The target is an AlpA family transcriptional regulator from Sutterellaceae.

Target sequence: MRKRDRTIPPLGLLMVDVKEAAAMLSIGESTVWKKVKEDPSFPRPVRLSPKCTRFKVDDIRKWVKSVGTGVSA

Starting antibody Fv, with each chain numbered sequentially: VH: EVQLVESGGGLVQPGGSLRLSCAASGYTFNLYAVHWVRQAPGKGLEWIGGIFPLLKDTIFSPKFKGRFTISADTSKNTAYLQMNSLRAEDTAVYYCARQDVLIGFDYWGQGTLVTVSS VL: DIQMTQSPSSLSASVGDRVTITCRASSSISYYFFHWYQQKPGKAPKLLIYSASILYSGVPSRFSGSRSGTDFTLTISSLQPEDFATYYCQQSSSTGTFGQGTKVEIK

Folding the sequences together gives this model.
Amino acid sequence: MRKRDRTIPPLGLLMVDVKEAAAMLSIGESTVWKKVKEDPSFPRPVRLSPKCTRFKVDDIRKWVKSVGTGVSA
Amino acid sequence: EVQLVESGGGLVQPGGSLRLSCAASGYTFNLYAVHWVRQAPGKGLEWIGGIFPLLKDTIFSPKFKGRFTISADTSKNTAYLQMNSLRAEDTAVYYCARQDVLIGFDYWGQGTLVTVSS
Amino acid sequence: DIQMTQSPSSLSASVGDRVTITCRASSSISYYFFHWYQQKPGKAPKLLIYSASILYSGVPSRFSGSRSGTDFTLTISSLQPEDFATYYCQQSSSTGTFGQGTKVEIK
């Protein structure tokens, strides 16, 4: 991330924590983890270190787009 | 074209209840969160909460959790705000807004006025 | 919760002036979750800038946004009569939060 840099990196490279992933979908954090556990097609978390787990923003966007026709609530 | 239309506002006495509707059209309802935002006369915007219709999960400002609930009916492309135990300070224009991921609230309804008065 | 503090609360300026509005987050947020809205009297808010610096479709290029640390800035390079409005910042990285607003009045 570049401070004060007006250049916008590609959205597909953005990584977010579970709180931010939940906010993107307007759902609770527990619901994110429930989907990770129960739905193999839901974005997989990326473990960057033992204490650092992230989601790729592009994976979240692709998941929403791909499940618009096929996901049962 | 994307449209959101609020309805159900009006005059209600303190302690009463009211359900607002947000009818959505022009897009795939299930794929975008719907948020409720209110604005008391002469005041700023205050976020209430939102729902992601596909997952039917909701998020709330801590201030409103308990008295207000949010739901959606995907067969009607409509989100709802149920307001209970209303007080004078709940008098406001209530907006619904669509959230596109990472773009924020890109479409808003026209608002519906709720007046809580004896 | 992240609090968003706007300054100034209001300002008055002439057509053609450069106007700057600042919004400070109480803690660090990713700039992708920061947005600016414009609201005219009696109307719903309109999205102006998203992800701190990206102009929403149809927004005039005299509007720009930037970030330095936890300080986010909205700039109007040459104020026009139609820019009379109240401007709100918002963070959406957790439980969405609006700043208190900045009213811009034209002299």
């Amino acid at each position: 991330m570049r401070k004060r840099d007006r250049t916008i990196p590609p959205l597909g490279l953005l990584m977010v924590d579970v709180k931010e992933a939940a906010a993107m979908l307007s759902i609770g954090e527990s619901t994110v983890w429930k989907k990770v556990k129960e739905d193999p097609s839901f974005p997989r978390p990326v473990r960057l270190s033992p204490k650092c787990t992230r989601f790729k923003v592009d994976d979240i966007r692709k998941w929403v787009k791909s499940v618009g026709t096929g996901v049962s609530a | 074209e994307v449209q959101l239309v609020e309805s159900g506002g009006g005059l209600v006495q303190p302690g009463g209840s009211l359900r607002l509707s947000c009818a959505a059209s022009g897009y795939t309802f299930n794929l975008y969160a719907v948020h409720w935002v209110r604005q008391a006369p002469g005041k700023g915007l205050e976020w209430i909460g939102g729902i992601f219709p596909l997952l039917k999960d909701t998020i709330f400002s801590p201030k409103f959790k308990g008295r207000f609930t949010i739901s959606a009916d995907t067969s009607k492309n409509t989100a709802y705000l149920q307001m209970n135990s209303l007080r004078a300070e709940d008098t406001a224009v209530y907006y619904c807004a669509r959230q596109d991921v990472l773009i924020g609230f890109d479409y808003w309804g026209q608002g519906t006025l709720v007046t809580v008065s004896s | 919760d992240i609090q968003m503090t706007q300054s100034p609360s209001s300002l008055s300026a002439s057509v053609g002036d450069r106007v700057t509005i600042t919004c400070r987050a109480s803690s660090s947020i990713s700039y992708y979750f920061f947005h600016w809205y414009q609201q005219k009297p009696g109307k719903a808010p309109k999205l102006l800038i998203y992800s701190a610096s990206i102009l929403y479709s149809g927004v005039p290029s005299r509007f720009s946004g930037s970030r330095s640390g936890t300080d986010f800035t909205l700039t109007i390079s040459s104020l026009q009569p139609e820019d009379f409005a109240t401007y709100y910042c918002q963070q959406s990285s957790s439980t969405g939060t609006f700043g208190q607003g900045t009213k811009v009045e034209i002299k």

All structures and binding outcomes here are computed predictions, not measurements.

## Heavy-chain Phe52

What happens with leucine in place of heavy-chain Phe52, in CDR-H2? Computed binding holds steady. Leucine keeps the ring's contacts with target Leu25 and Ile27 but loses Trp63 and Val64, suggesting that the extra reach matters little. The starting design remains the running best.

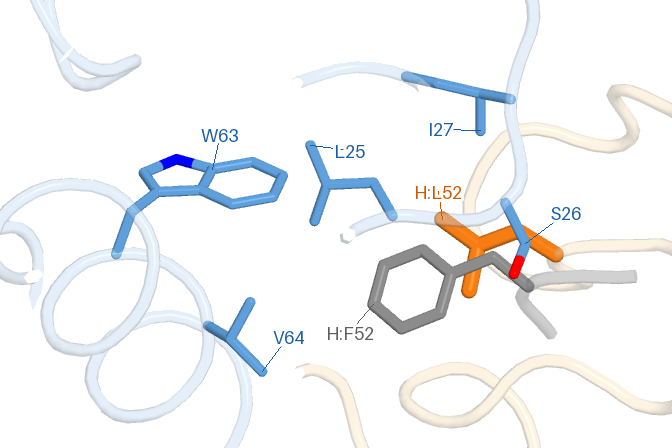
Leucine in place of heavy-chain Phe52 near target Leu25, Ile27, Trp63 and Val64, with the old side chain gray, the new one orange and target residues blue. The close-ups each come from a single predicted structure, whose polar contacts are dashed; the text goes by what most predictions agree on, which may be fewer bonds.

## Heavy-chain Ile59

How does arginine fare in place of heavy-chain Ile59, in CDR-H2? Computed binding is about the same, so isoleucine stays. Arginine adds target Ala23 to the existing Ser26 and Ile27 contacts, but heavy-chain His35 and Gln99 lose their hydrogen bonds to Ser26. Gain and loss may cancel.

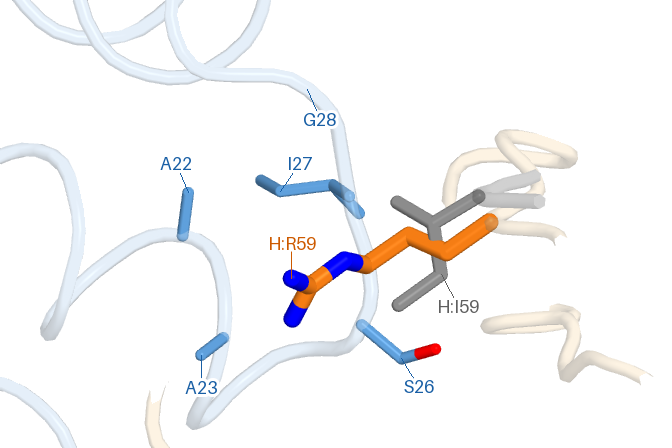
Arginine in place of heavy-chain Ile59, beside target Ala23, Ser26 and Ile27.

## Light-chain Ser92

What does leucine do in place of light-chain Ser92, in CDR-L3? It leaves computed binding unchanged and is not kept. Either side chain only grazes target Ala23, so the added hydrophobic bulk apparently finds little to bury.

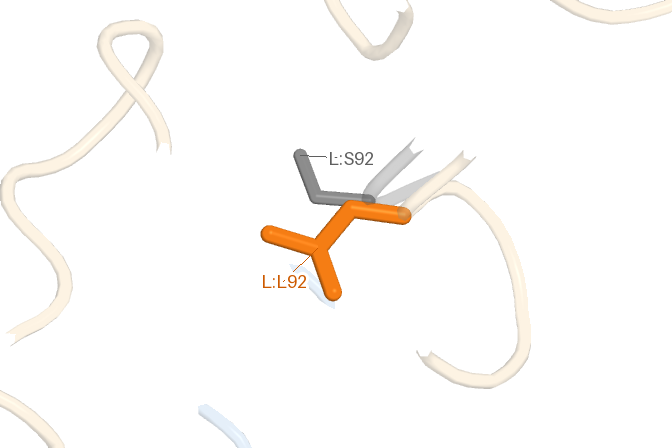
Leucine in place of light-chain Ser92, with no target residue close enough to draw.

## Heavy-chain Phe52, Asp57 and Ile59

What if CDR-H2 takes histidine in place of heavy-chain Phe52, isoleucine in place of Asp57 and valine in place of Ile59? Computed binding goes down, and the variant is dropped. Its placement on the target is too uncertain to show new contacts.

In the running best, Asp57 hydrogen-bonds to target Thr31 and the Gly28 backbone, which an isoleucine side chain cannot do. Histidine and valine also offer less hydrophobic surface around target Ile27. Any of these replacements could contribute.

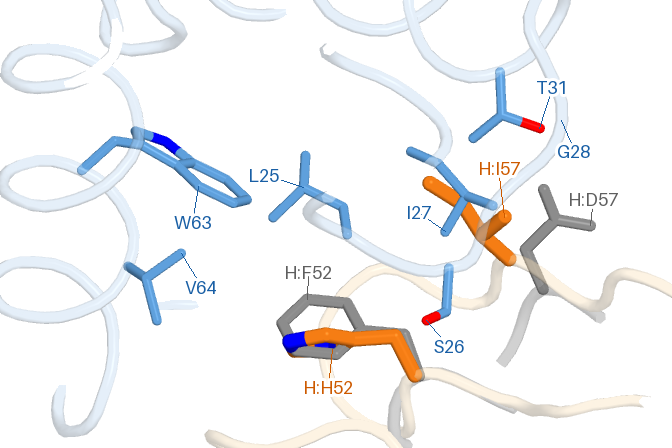
Histidine and isoleucine in place of heavy-chain Phe52 and Asp57, overlaid on the earlier pose near target Leu25, Ile27, Gly28 and Thr31.

## Light-chain Ser93

And lysine in place of light-chain Ser93, in CDR-L3? Computed binding hardly moves, and serine stays. Serine brushes target Lys19, Glu20 and Ala23, whereas lysine rests against Glu20 and forms a salt bridge. Such a pair may only repay the cost of taking both charges out of water.

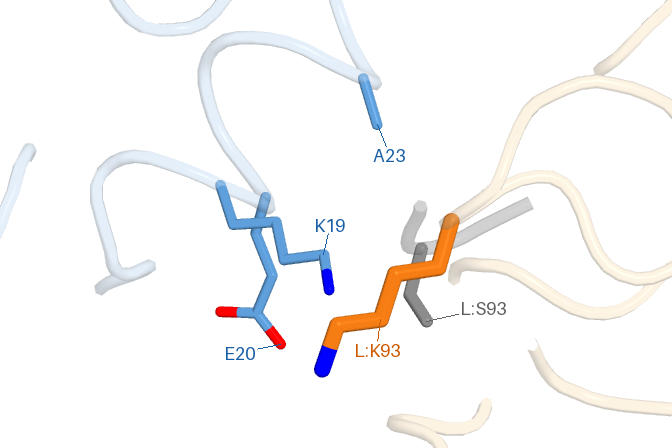
Lysine in place of light-chain Ser93, near target Lys19, Glu20 and Ala23.

## Light-chain Tyr32

What follows from arginine in place of light-chain Tyr32, in CDR-L1? Down goes computed binding, so tyrosine is retained. Its ring lies against target Pro9 and Leu14, while the arginine variant has no reliably predicted pose. A charged group probably suits this nonpolar patch poorly.

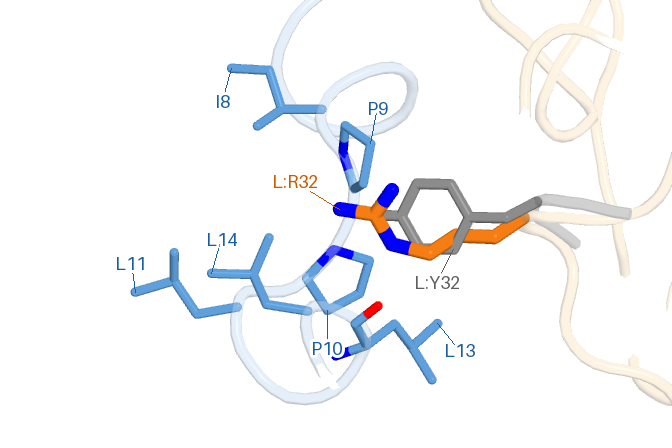
Arginine in place of light-chain Tyr32, with target Ile8, Pro9, Leu11 and Leu14.

## Heavy-chain Ala33

Does glycine in place of heavy-chain Ala33, in CDR-H1, make a difference? Computed binding stays level, and alanine remains. Both residues only skim target Ser26. Heavy-chain Phe52 gains contact with Ser26 and Gln99 hydrogen-bonds to the target's Ala23 backbone, without evident benefit.

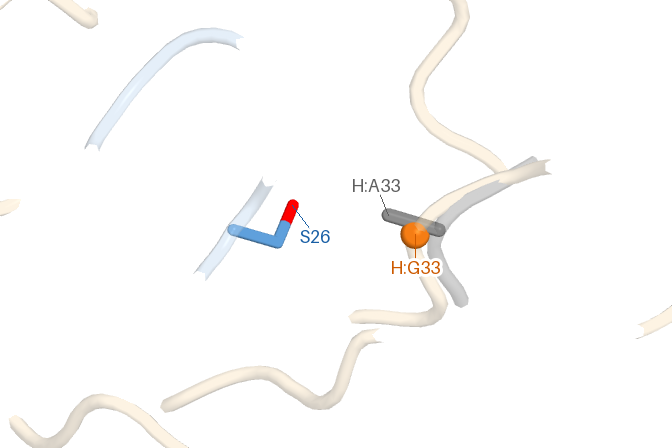
Glycine in place of heavy-chain Ala33, beside target Ser26.

## Heavy-chain Leu31

What comes of isoleucine in place of heavy-chain Leu31, in CDR-H1? Computed binding goes up, making this variant the running best. Isoleucine keeps leucine's contacts with target Val64 and Gly68 and adds Val67. The two residues are the same size, so branching closer to the backbone probably fits this nonpolar helix face better.

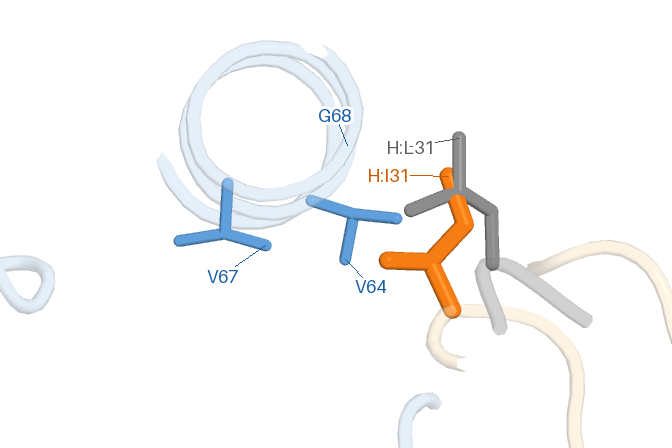
Isoleucine in place of heavy-chain Leu31, with target Val64, Val67 and Gly68.

## Heavy-chain Phe52 with Ile31

With Ile31 present, what does leucine in place of heavy-chain Phe52 do? Computed binding is essentially unchanged, so phenylalanine stays. The ring now touches only target Leu25 and Ile27, and leucine does the same. Heavy-chain Ile31 picks up target Lys65 and heavy-chain Leu54 picks up Trp63, to no clear effect.

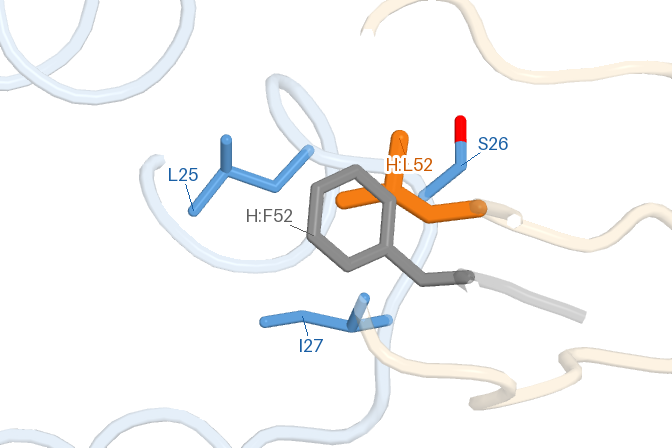
Leucine in place of heavy-chain Phe52, near target Leu25, Ser26 and Ile27.

## Heavy-chain Val101

How about leucine in place of heavy-chain Val101, in CDR-H3? Computed binding goes up, and this variant becomes the running best. Valine contacts target Met24, and the longer leucine also reaches Arg61. Heavy-chain Gln99 gains hydrogen bonds to the target backbone at Ala23 and Met24, so fuller packing may help seat the whole loop.

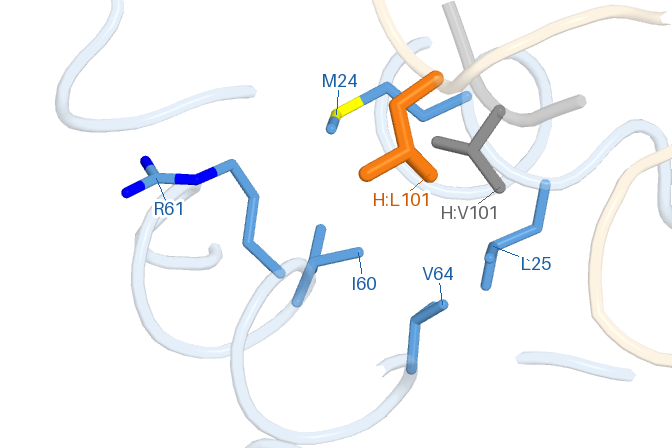
Leucine in place of heavy-chain Val101, with target Met24, Leu25, Arg61 and Val64.

## Light-chain Tyr32 revisited

What does isoleucine in place of light-chain Tyr32 bring? Computed binding shows no real change, and the replacement is set aside. Tyrosine has no lasting target contact in the running best, whereas isoleucine nestles against target Leu11 and Leu14. Heavy-chain Leu102 and light-chain Ser51 also gain contact with Leu11, and light-chain Phe33 with Ala23. The contacts do not explain the flat result.

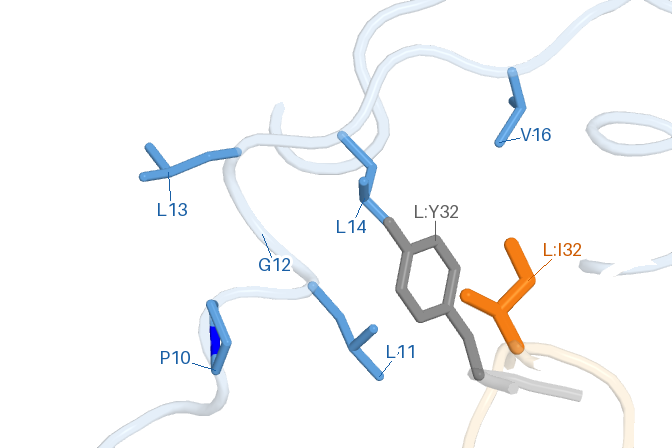
Isoleucine in place of light-chain Tyr32, near target Leu11, Leu14 and Val16.

## Heavy-chain Val34

Does isoleucine in place of heavy-chain Val34, in CDR-H1, matter? Computed binding stays where it is, and valine is kept. Neither residue makes sustained contact with the target, which probably explains the result.

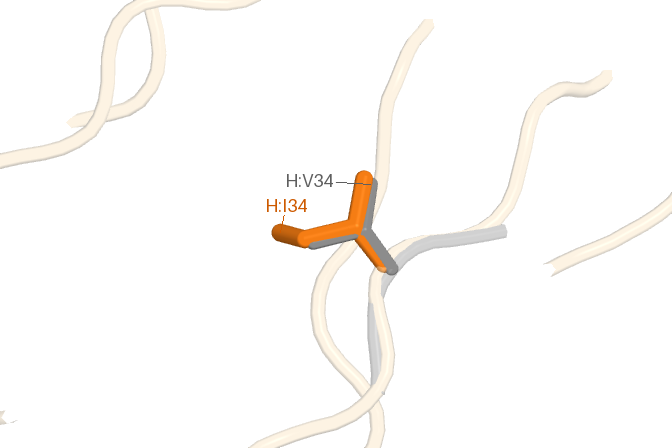
Isoleucine in place of heavy-chain Val34, with no target residue close enough to draw.

## Heavy-chain Gln99 and light-chain Tyr31 and Tyr32

What happens with lysine in place of heavy-chain Gln99, phenylalanine in place of light-chain Tyr31 and isoleucine in place of light-chain Tyr32? Computed binding goes up, and all three enter the running best.

In CDR-H3, Lys99 keeps the hydrogen bonds to the backbone of target Ala23 and Met24 but gives up the one to Ser26. Its positive charge may suit the carbonyl oxygens near the end of that helix. In CDR-L1, Phe31 settles on target Ile8 where tyrosine only brushed Pro9, and Ile32 meets Leu14. Light-chain Ile54 also gains contact with target Leu11. Ile32 alone makes no clear difference, so the gain presumably involves the other replacements or their combination.

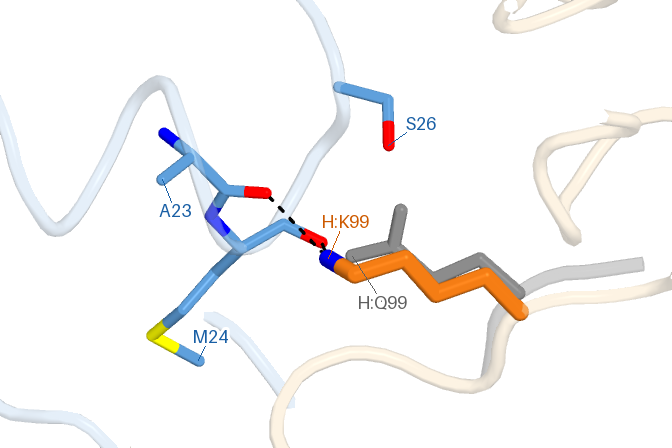
Lysine in place of heavy-chain Gln99, with target Ala23, Met24 and Ser26.

## Heavy-chain Ile59 and Leu102 and light-chain Ser93

What about tyrosine in place of heavy-chain Ile59, phenylalanine in place of heavy-chain Leu102 and asparagine in place of light-chain Ser93? Computed binding goes down, and none is carried forward.

Tyr59 keeps target Ser26 but trades Ile27 for Ala23. Phe102, in CDR-H3, adds target Arg61 to Leu11, Met24 and Val57, while Asn93, like serine, makes only glancing contact. Heavy-chain Lys99 loses its hydrogen bond to the target's Met24 backbone. The larger rings may disturb the fit, though no single replacement can be blamed.

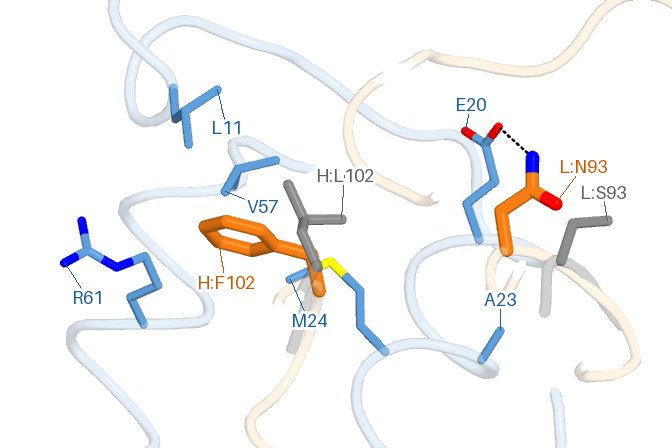
Phenylalanine in place of heavy-chain Leu102 and asparagine in place of light-chain Ser93, near target Leu11, Glu20, Met24, Val57 and Arg61.

## Heavy-chain Phe52 with Lys99

In this setting, how does leucine fare in place of heavy-chain Phe52? Computed binding again holds level, and phenylalanine remains. Both side chains cover target Leu25 and Ile27, while heavy-chain Leu54 gains Trp63. The site seems to accept either hydrophobic shape.

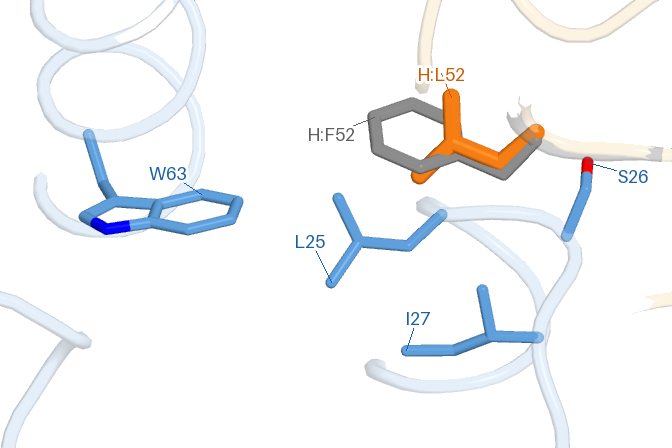
Leucine in place of heavy-chain Phe52, with target Leu25, Ile27 and Trp63.

## Heavy-chain Asn30

What does isoleucine do in place of heavy-chain Asn30, in CDR-H1? Computed binding is much the same, so asparagine stays. Neither engages the target consistently, and a new contact between heavy-chain Leu54 and target Trp63 brings no clear gain.

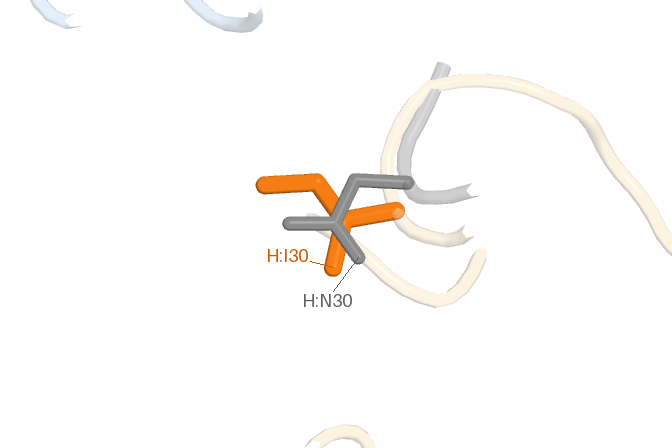
Isoleucine in place of heavy-chain Asn30, with no target residue close enough to draw.

## What the target favors

The best design overall carries heavy-chain Ile31, Lys99 and Leu101 with light-chain Phe31 and Ile32. Its computed binding is far above that of the start, and its interface is confidently predicted.

Final sequence: VH: EVQLVESGGGLVQPGGSLRLSCAASGYTFNIYAVHWVRQAPGKGLEWIGGIFPLLKDTIFSPKFKGRFTISADTSKNTAYLQMNSLRAEDTAVYYCARKDLLIGFDYWGQGTLVTVSS VL: DIQMTQSPSSLSASVGDRVTITCRASSSISFIFFHWYQQKPGKAPKLLIYSASILYSGVPSRFSGSRSGTDFTLTISSLQPEDFATYYCQQSSSTGTFGQGTKVEIK

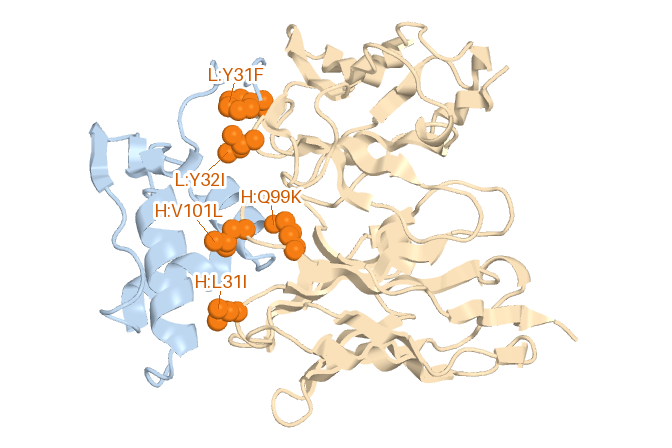
The final complex, with the target pale blue, the binder pale orange and side chains that differ from the start as orange spheres.

The predictions favor well-fitted hydrophobic side chains over much of this surface. The clearest cases are heavy-chain isoleucine at 31, against target Val64, Val67 and Gly68, and leucine at 101, against Met24 and Arg61. Heavy-chain 52 takes phenylalanine or leucine over target Leu25 and Ile27, with heavy-chain Leu55 and Ile59 also covering Ile27. Heavy-chain Leu102 and light-chain Phe31, Ile32, Phe33 and Ile54 extend the packing across target Ile8, Leu11, Leu14, Met24 and Val57.

The favored design also keeps polar anchors on the heavy chain: Asp57 for target Gly28 and Thr31, His35 for Ser26, and Lys99 for the Ala23 and Met24 backbone, though none is tested alone.

The predictions argue against arginine at light-chain 32. Less specifically, they discourage the combined changes that remove heavy-chain Asp57 while altering its hydrophobic neighbors, or that put rings at heavy-chain 59 and 102. Extra bulk away from the target and a salt bridge to its Glu20 bring no computed gain.